A helical surface that mixes aromatic and aliphatic side chains with charges of both signs poses a double problem: a binder has to cover the nonpolar groups without stripping water from charges it cannot pair. The surface here belonged to a DUF721 domain-containing protein from Candidatus Vogelbacteria bacterium, and the binder was a 125-residue nanobody. All structures and outcomes were inferred from computational predictions, and none was measured.

Target sequence: MEKISSFLERFKNLGIPDEKTRYLVADAIWTAVQEKIDVKNISLKNHVVYIKCDSSTKGEIFIKKKKILEIIQTKEGEGSVVIDIR

Starting nanobody: QVQLVESGGGSVQAGGSLRLSCAASGNVSSIILMGWFRQGPGKEREGVASIYRATDDTYYTDSVKGRFTISQDNAKNTIYLQMNSLKPEDTAMYFCAGALEFSEEPLNPEEYDYWGRGTQVTVSS

Co-folded model of the target and the binder:
């Protein structure tokens, strides 16, 4: 019982709530630059968010990066996992 | 603070169509998820359809799939519910709602923070 529970707990920790974070990132980008990003084009790796989008949108995100990060970190609250957007 | 105002309710015969609108005002940027809920006589409020404002991802309860379509116009801060092939069991007070946070249960009324006053939909046989 305890060994099975320990295995399941490790498995759960592998699935840090990436979906919630991608939705928050999409919302923050839209709030800051009024561009909609499909969550499929948002990925998270080592606390960095990567966005697939066209070059004009990428430029807008870069210009407003600090605002976007502030919105995300405010909504994540304690334990924020996003430190940068690329 | 967000205000939600529904419109477009009314009476129709079975098989008919109605389009509901919900205009949001106030601090609308705080709302991540919006939805339509309904409450029939003697029943609990249930989720009908919902949409994430930033991604346009949509969710529907099984009984309305293929008949109802949720959509939004972000420039007008408005969501819509196109209701086709209406049935008497669709008769209910329909409510617009908004949520401040991501939800794993986007059709659960307990996940929503702001509510409109509702608009009545009556479908006669």

Residues were numbered sequentially along each chain, with no antibody numbering scheme. Every substitution was made in the binder, and each variant was built on and compared with the best design so far, called the reference.

The first variant carried I32M in CDR1. The starting design had no reliable placement on the target, so I32 had no assignable contacts. In this mutant, predicted binding was greatly enhanced, and it became the reference. M32 lay against target Y23, L24 and D27. The flexible, unbranched methionine probably fitted along this helix in a way that β-branched isoleucine could not.

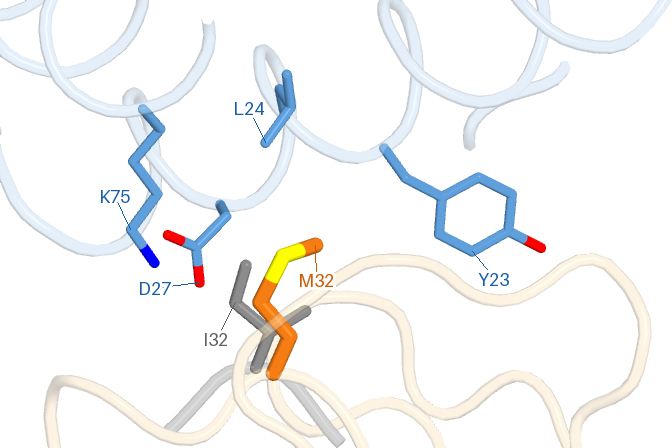
I32M beside target Y23, L24, D27 and K75, with the old side chain gray, the new one orange and target residues blue. These views use one predicted model apiece and draw its polar contacts as dashes; some don't hold up in repeat predictions, and the text doesn't count them.

F102Y added a hydroxyl to a CDR3 ring that rested on target E19, K20 and Y23. Relative to the reference, modelled binding was essentially unchanged, and the substitution was not kept. Y102 touched the same residues, suggesting that the shared ring did the work.

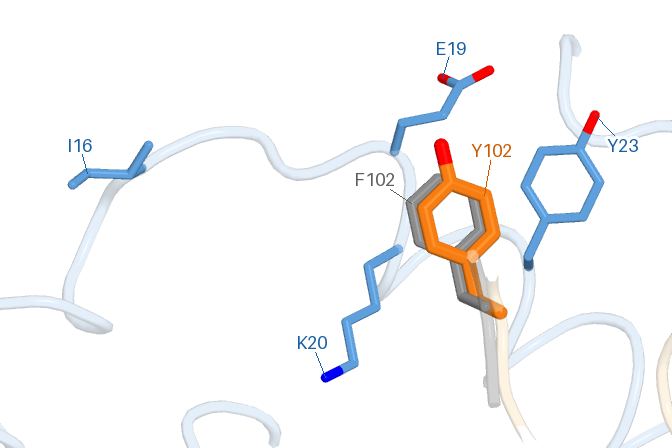
F102Y with target I16, E19, K20 and Y23.

T55E and Y59K came together in CDR2, where T55 leaned on target Y23 and Y59 hydrogen-bonded to it. The pair underperformed the reference by a wide margin in the prediction. The binder could no longer be placed with confidence. Surrounding an aromatic ring with new charges may have been costly, but neither substitution was tested alone.

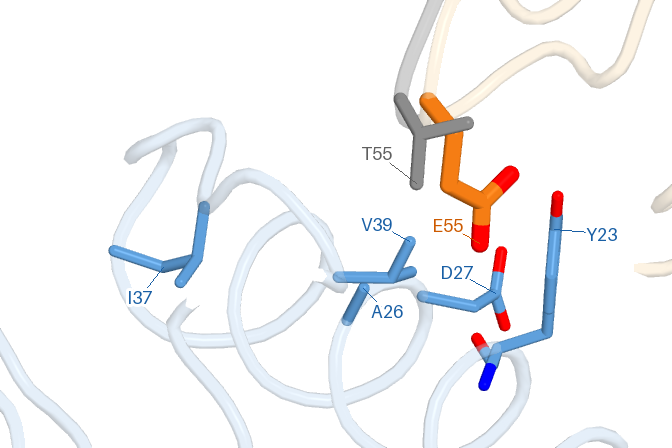
T55E with target Y23, A26, D27, I37 and V39.

D56E lengthened the CDR2 acid that formed a salt bridge with target K36. The computed verdict was much worse binding. No dependable complex emerged. Since the charge was conserved, the position likely depended on aspartate's shorter reach or its influence on loop shape.

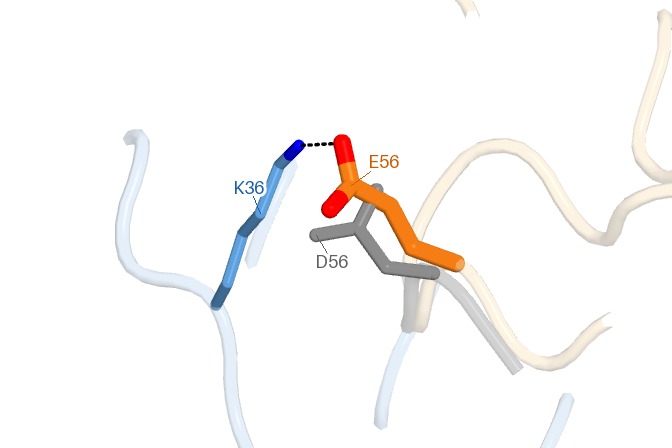
D56E with target K36.

E104V replaced a CDR3 glutamate that had no consistent target contact. This variant seemed, in the model, to bind about as strongly as the reference, which stayed in place. V104 reached target I16, but this nonpolar contact apparently added little.

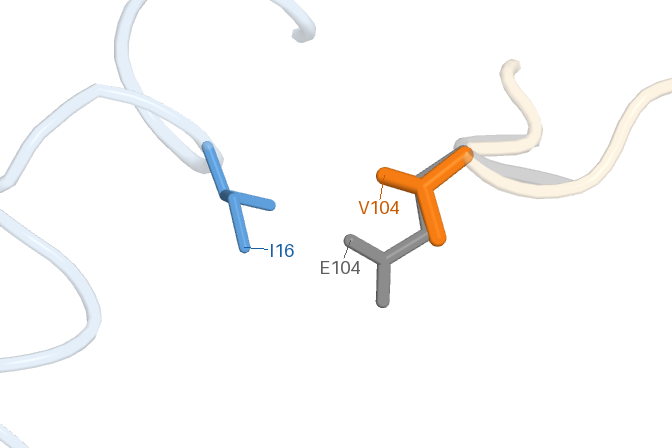
E104V with target I16.

F102L exchanged the ring lying on target E19, K20 and Y23 for a branched aliphatic group. The mutant's predicted binding was sharply diminished. Its position on the target became uncertain, suggesting that hydrophobicity alone could not replace a broad, flat ring.

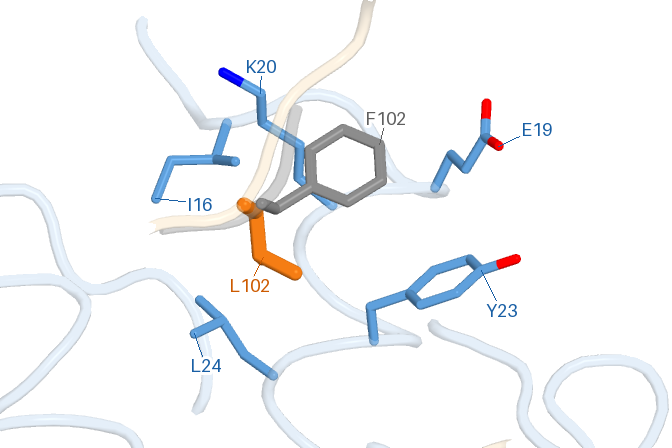
F102L with target I16, E19, K20, Y23 and L24.

F102R put a long cation in place of the same ring, beside target E19, K20 and Y23. Against the reference, expected binding deteriorated severely. No reliable arrangement was found. Arginine could in principle pair with target E19, but the cost of burying a charge near target K20 may have outweighed that.

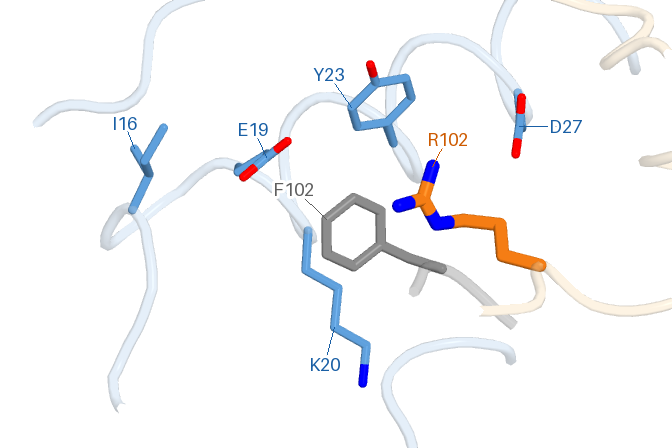
F102R with target I16, E19, K20, Y23 and D27.

F102M offered a flexible thioether where phenylalanine met target E19, K20 and Y23. It underperformed the reference in predicted binding. M102 still touched all those residues. Methionine could probably adapt to the patch better than leucine, while covering it less well than a ring.

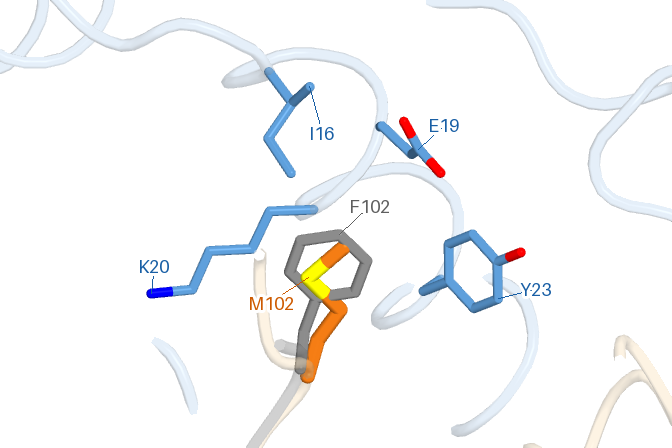
F102M with target I16, E19, K20 and Y23.

R53F was combined with F102Y. In CDR2, R53 lay against target W30 and made a backbone hydrogen bond to target K36, while F102 covered target E19, K20 and Y23. The verdict on modelled binding was that it worsened. F53 kept the backbone bond but lost W30, Y102 kept the ring's contacts, and binder A54 gained target A26. Because F102Y alone had been neutral, R53F was the likelier cause, perhaps because a rigid phenyl group could not follow arginine's path along the indole.

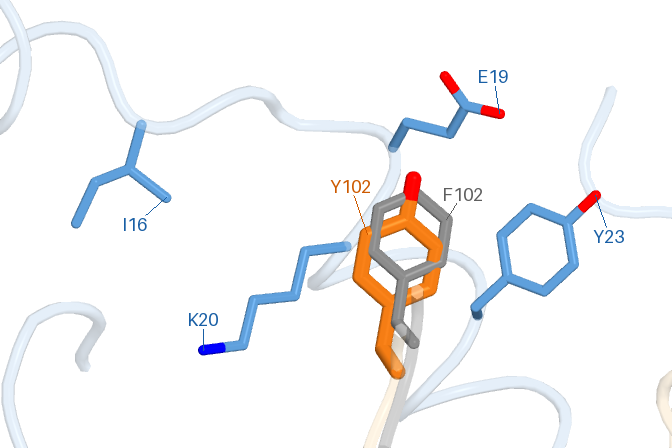
F102Y, from the R53F and F102Y variant, with target I16, E19, K20 and Y23.

F102G removed the side chain that covered target E19, K20 and Y23. The variant appeared, by prediction, to bind far less strongly than the reference. G102 only grazed K20. Binder E101 gained a salt bridge to target K20, and binder E104 came near the like-charged target E19. The new ion pair evidently did not make up for the lost packing and a possibly looser loop.

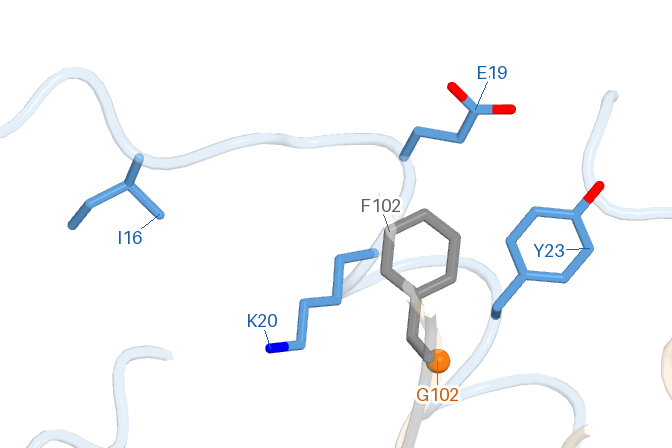
F102G with target I16, E19, K20 and Y23.

S30L enlarged a CDR1 residue that just brushed target K75. Predicted binding was preserved in this mutant, and the reference stood. L30 made the same marginal contact, consistent with a position at the rim that offered leucine little to cover.

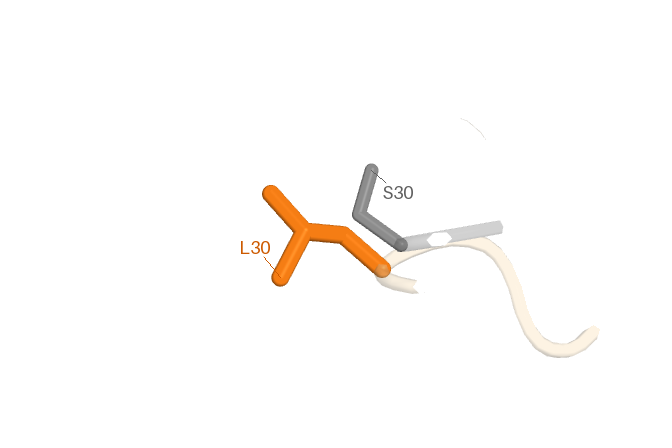
S30L, with no target residue close enough to be drawn.

Y52V was paired with F102Y. Y52 in CDR2 touched target Y23, and F102 sat on target E19, K20 and Y23. Computed binding improved on the reference, and both substitutions were carried forward. V52 still touched Y23, while Y102 added a hydrogen bond to E19. Binder S30 gained a backbone hydrogen bond to target K75, binder E101 formed a salt bridge with target K20, and binder E104 approached the like charge of target E19. Given the neutral result for F102Y alone, the smaller valine may have let the loops settle more favorably.

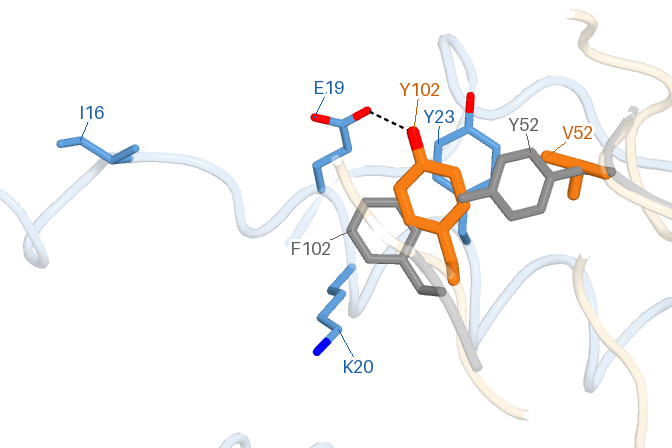
Y52V and F102Y with target I16, E19, K20 and Y23.

Y59W replaced the CDR2 tyrosine that hydrogen-bonded to target Y23. The variant outperformed the reference in predicted binding and took its place. W59 packed against Y23 instead of hydrogen-bonding to it, so the broader indole surface was plausibly worth more than the polar contact.

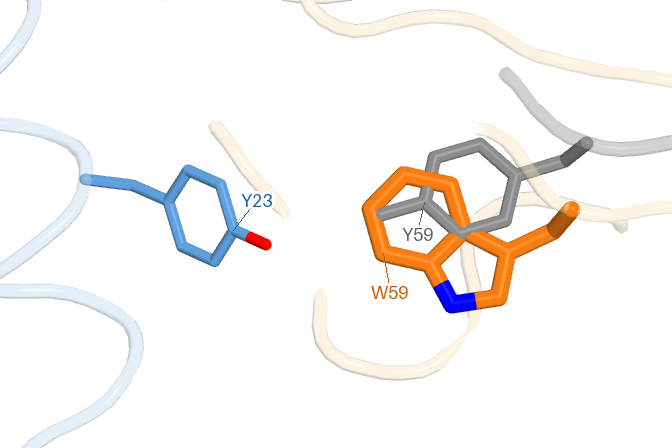
Y59W with target Y23.

V52Y and Y102F restored the original residues at those positions while retaining W59. V52 had touched target Y23, and Y102 had covered target E19, K20 and Y23 with a hydrogen bond to E19. The computed verdict was weaker binding. Both restored rings made the same packing contacts, but the hydrogen bond was gone, binder W59 lost Y23, and binder E104 no longer sat close to E19. A bulky residue at 52 may have kept W59 from reaching the target ring.

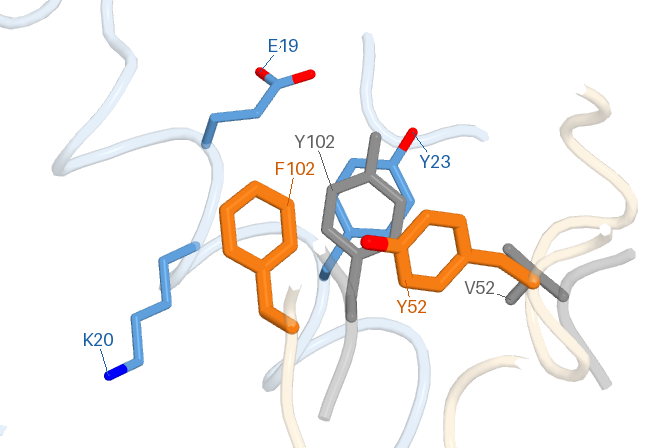
V52Y and Y102F with target E19, K20 and Y23.

D57W came with L100K. D57 in CDR2 both touched and hydrogen-bonded to target Y23, whereas L100 in CDR3 only skimmed target K75. It seemed from the prediction that this variant bound far more weakly than the reference. It had no trustworthy docked position. Tryptophan may have crowded Y23, and lysine may have been repelled by K75, but this variant could not separate those effects.

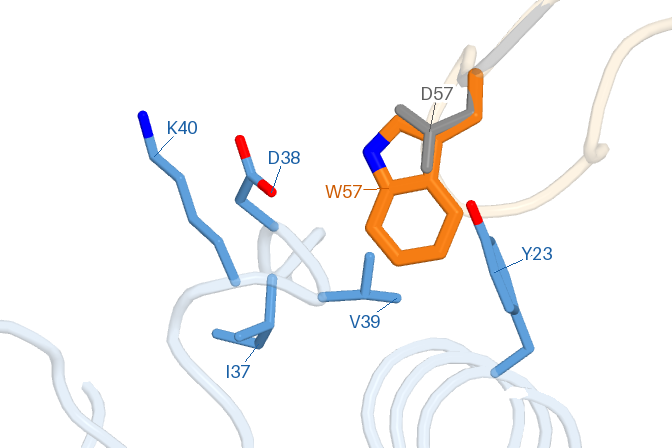
D57W laid onto the earlier design's pose, with target Y23, I37, D38, V39 and K40.

D56G and D57T removed neighboring CDR2 acids. D56 had lain against target K36 in a salt bridge, and D57 had held target Y23 by packing and a hydrogen bond. The double mutant's modelled binding was greatly diminished. G56 made no consistent contact, and T57 scarcely reached Y23. Binder R53 also lost its backbone bond to K36, and binder W59 lost Y23, suggesting that one or both aspartates helped position the whole loop.

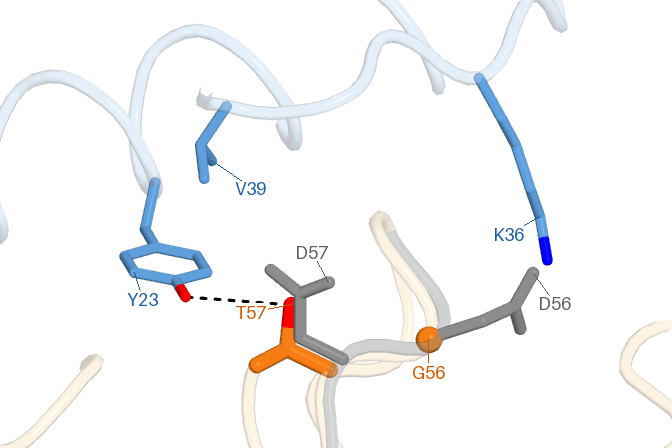
D56G and D57T with target Y23, K36 and V39.

Y102F alone removed the hydroxyl that bonded to target E19 from the ring covering target E19, K20 and Y23. Expected binding stayed about level with the reference, which kept Y102. F102 retained the packing, so the hydrogen bond appeared dispensable. This also pointed to V52Y as the cause of the loss in the earlier double reversion.

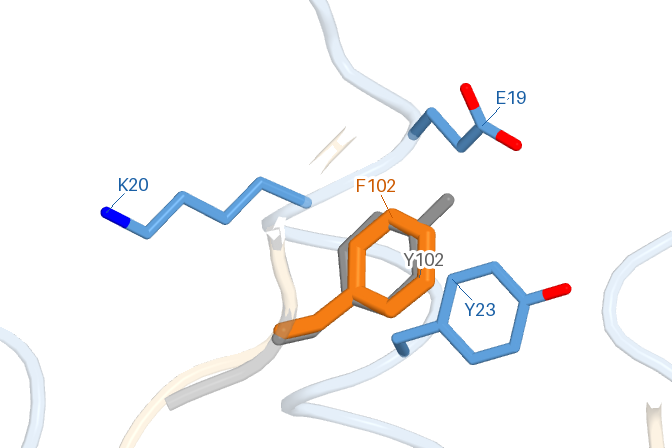
Y102F with target E19, K20 and Y23.

D57W was then combined with Y102F. D57 had touched and hydrogen-bonded to target Y23, and Y102 had bonded to target E19 while covering E19, K20 and Y23. In the prediction, this set fell far short of the reference. No credible complex remained. With Y102F neutral alone, D57W was the probable cause, replacing a small hydrogen-bond acceptor with a ring that may not have fitted.

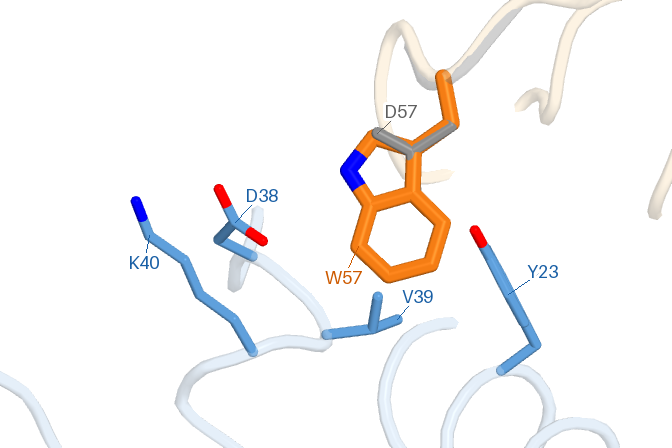
D57W laid onto the earlier design's pose, with target Y23, D38, V39 and K40.

A54Q extended a CDR2 methyl group that nestled against target D27 and W30. The predicted verdict was a large loss of binding. The binder's placement became unreliable, most likely because a space suited to alanine could not take a longer, polar side chain.

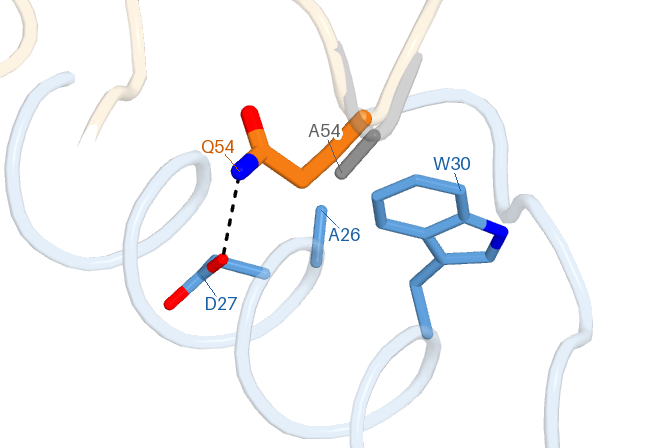
A54Q with target A26, D27 and W30.

The best design overall carried I32M, Y52V, Y59W and F102Y. It had a confidently modelled interface and was predicted to bind far better than the starting nanobody.

Final sequence: QVQLVESGGGSVQAGGSLRLSCAASGNVSSIMLMGWFRQGPGKEREGVASIVRATDDTWYTDSVKGRFTISQDNAKNTIYLQMNSLKPEDTAMYFCAGALEYSEEPLNPEEYDYWGRGTQVTVSS

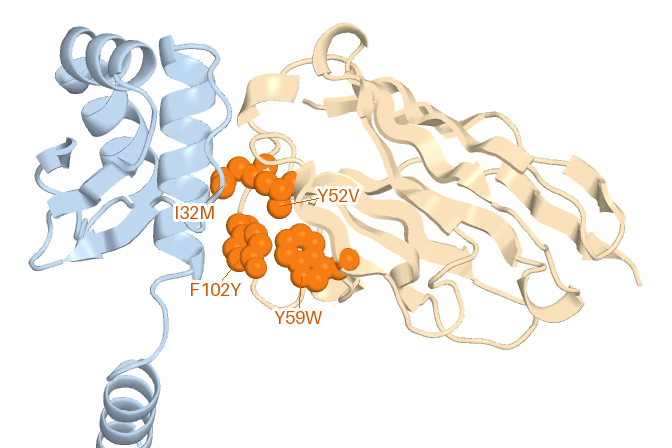
The whole final complex, with the target pale blue, the binder pale orange and the side chains that differ from the start as orange spheres.

The predictions favored a binder that surrounded target Y23 from all three CDRs, using M32, V52, T55, D57, W59 and Y102. Methionine at binder position 32, which also reached target L24 and D27, gave the largest gain. Compact valine was preferred to tyrosine at 52, and alongside it tryptophan was preferred at 59. Position 102 called for an aromatic ring across target E19, K20 and Y23, with phenylalanine and tyrosine serving about equally.

Around target W30 and K36, the predictions favored leaving the binder as it was: arginine at 53, a small alanine at 54 and aspartate at 56 for the salt bridge. Framework N74 also touched target W30 and hydrogen-bonded to K36, and binder E101 paired with target K20, though neither position was varied.

The changes to avoid, by these predictions, were loss of the ring at binder position 102, added bulk at 54 or 57, lengthening the acid at 56, removing both CDR2 aspartates, and charging 55 and 59 together. Extra nonpolar surface at 30 or 104 brought no predicted gain where it was tried. The modelled improvements came from changing the shape of side chains around target Y23.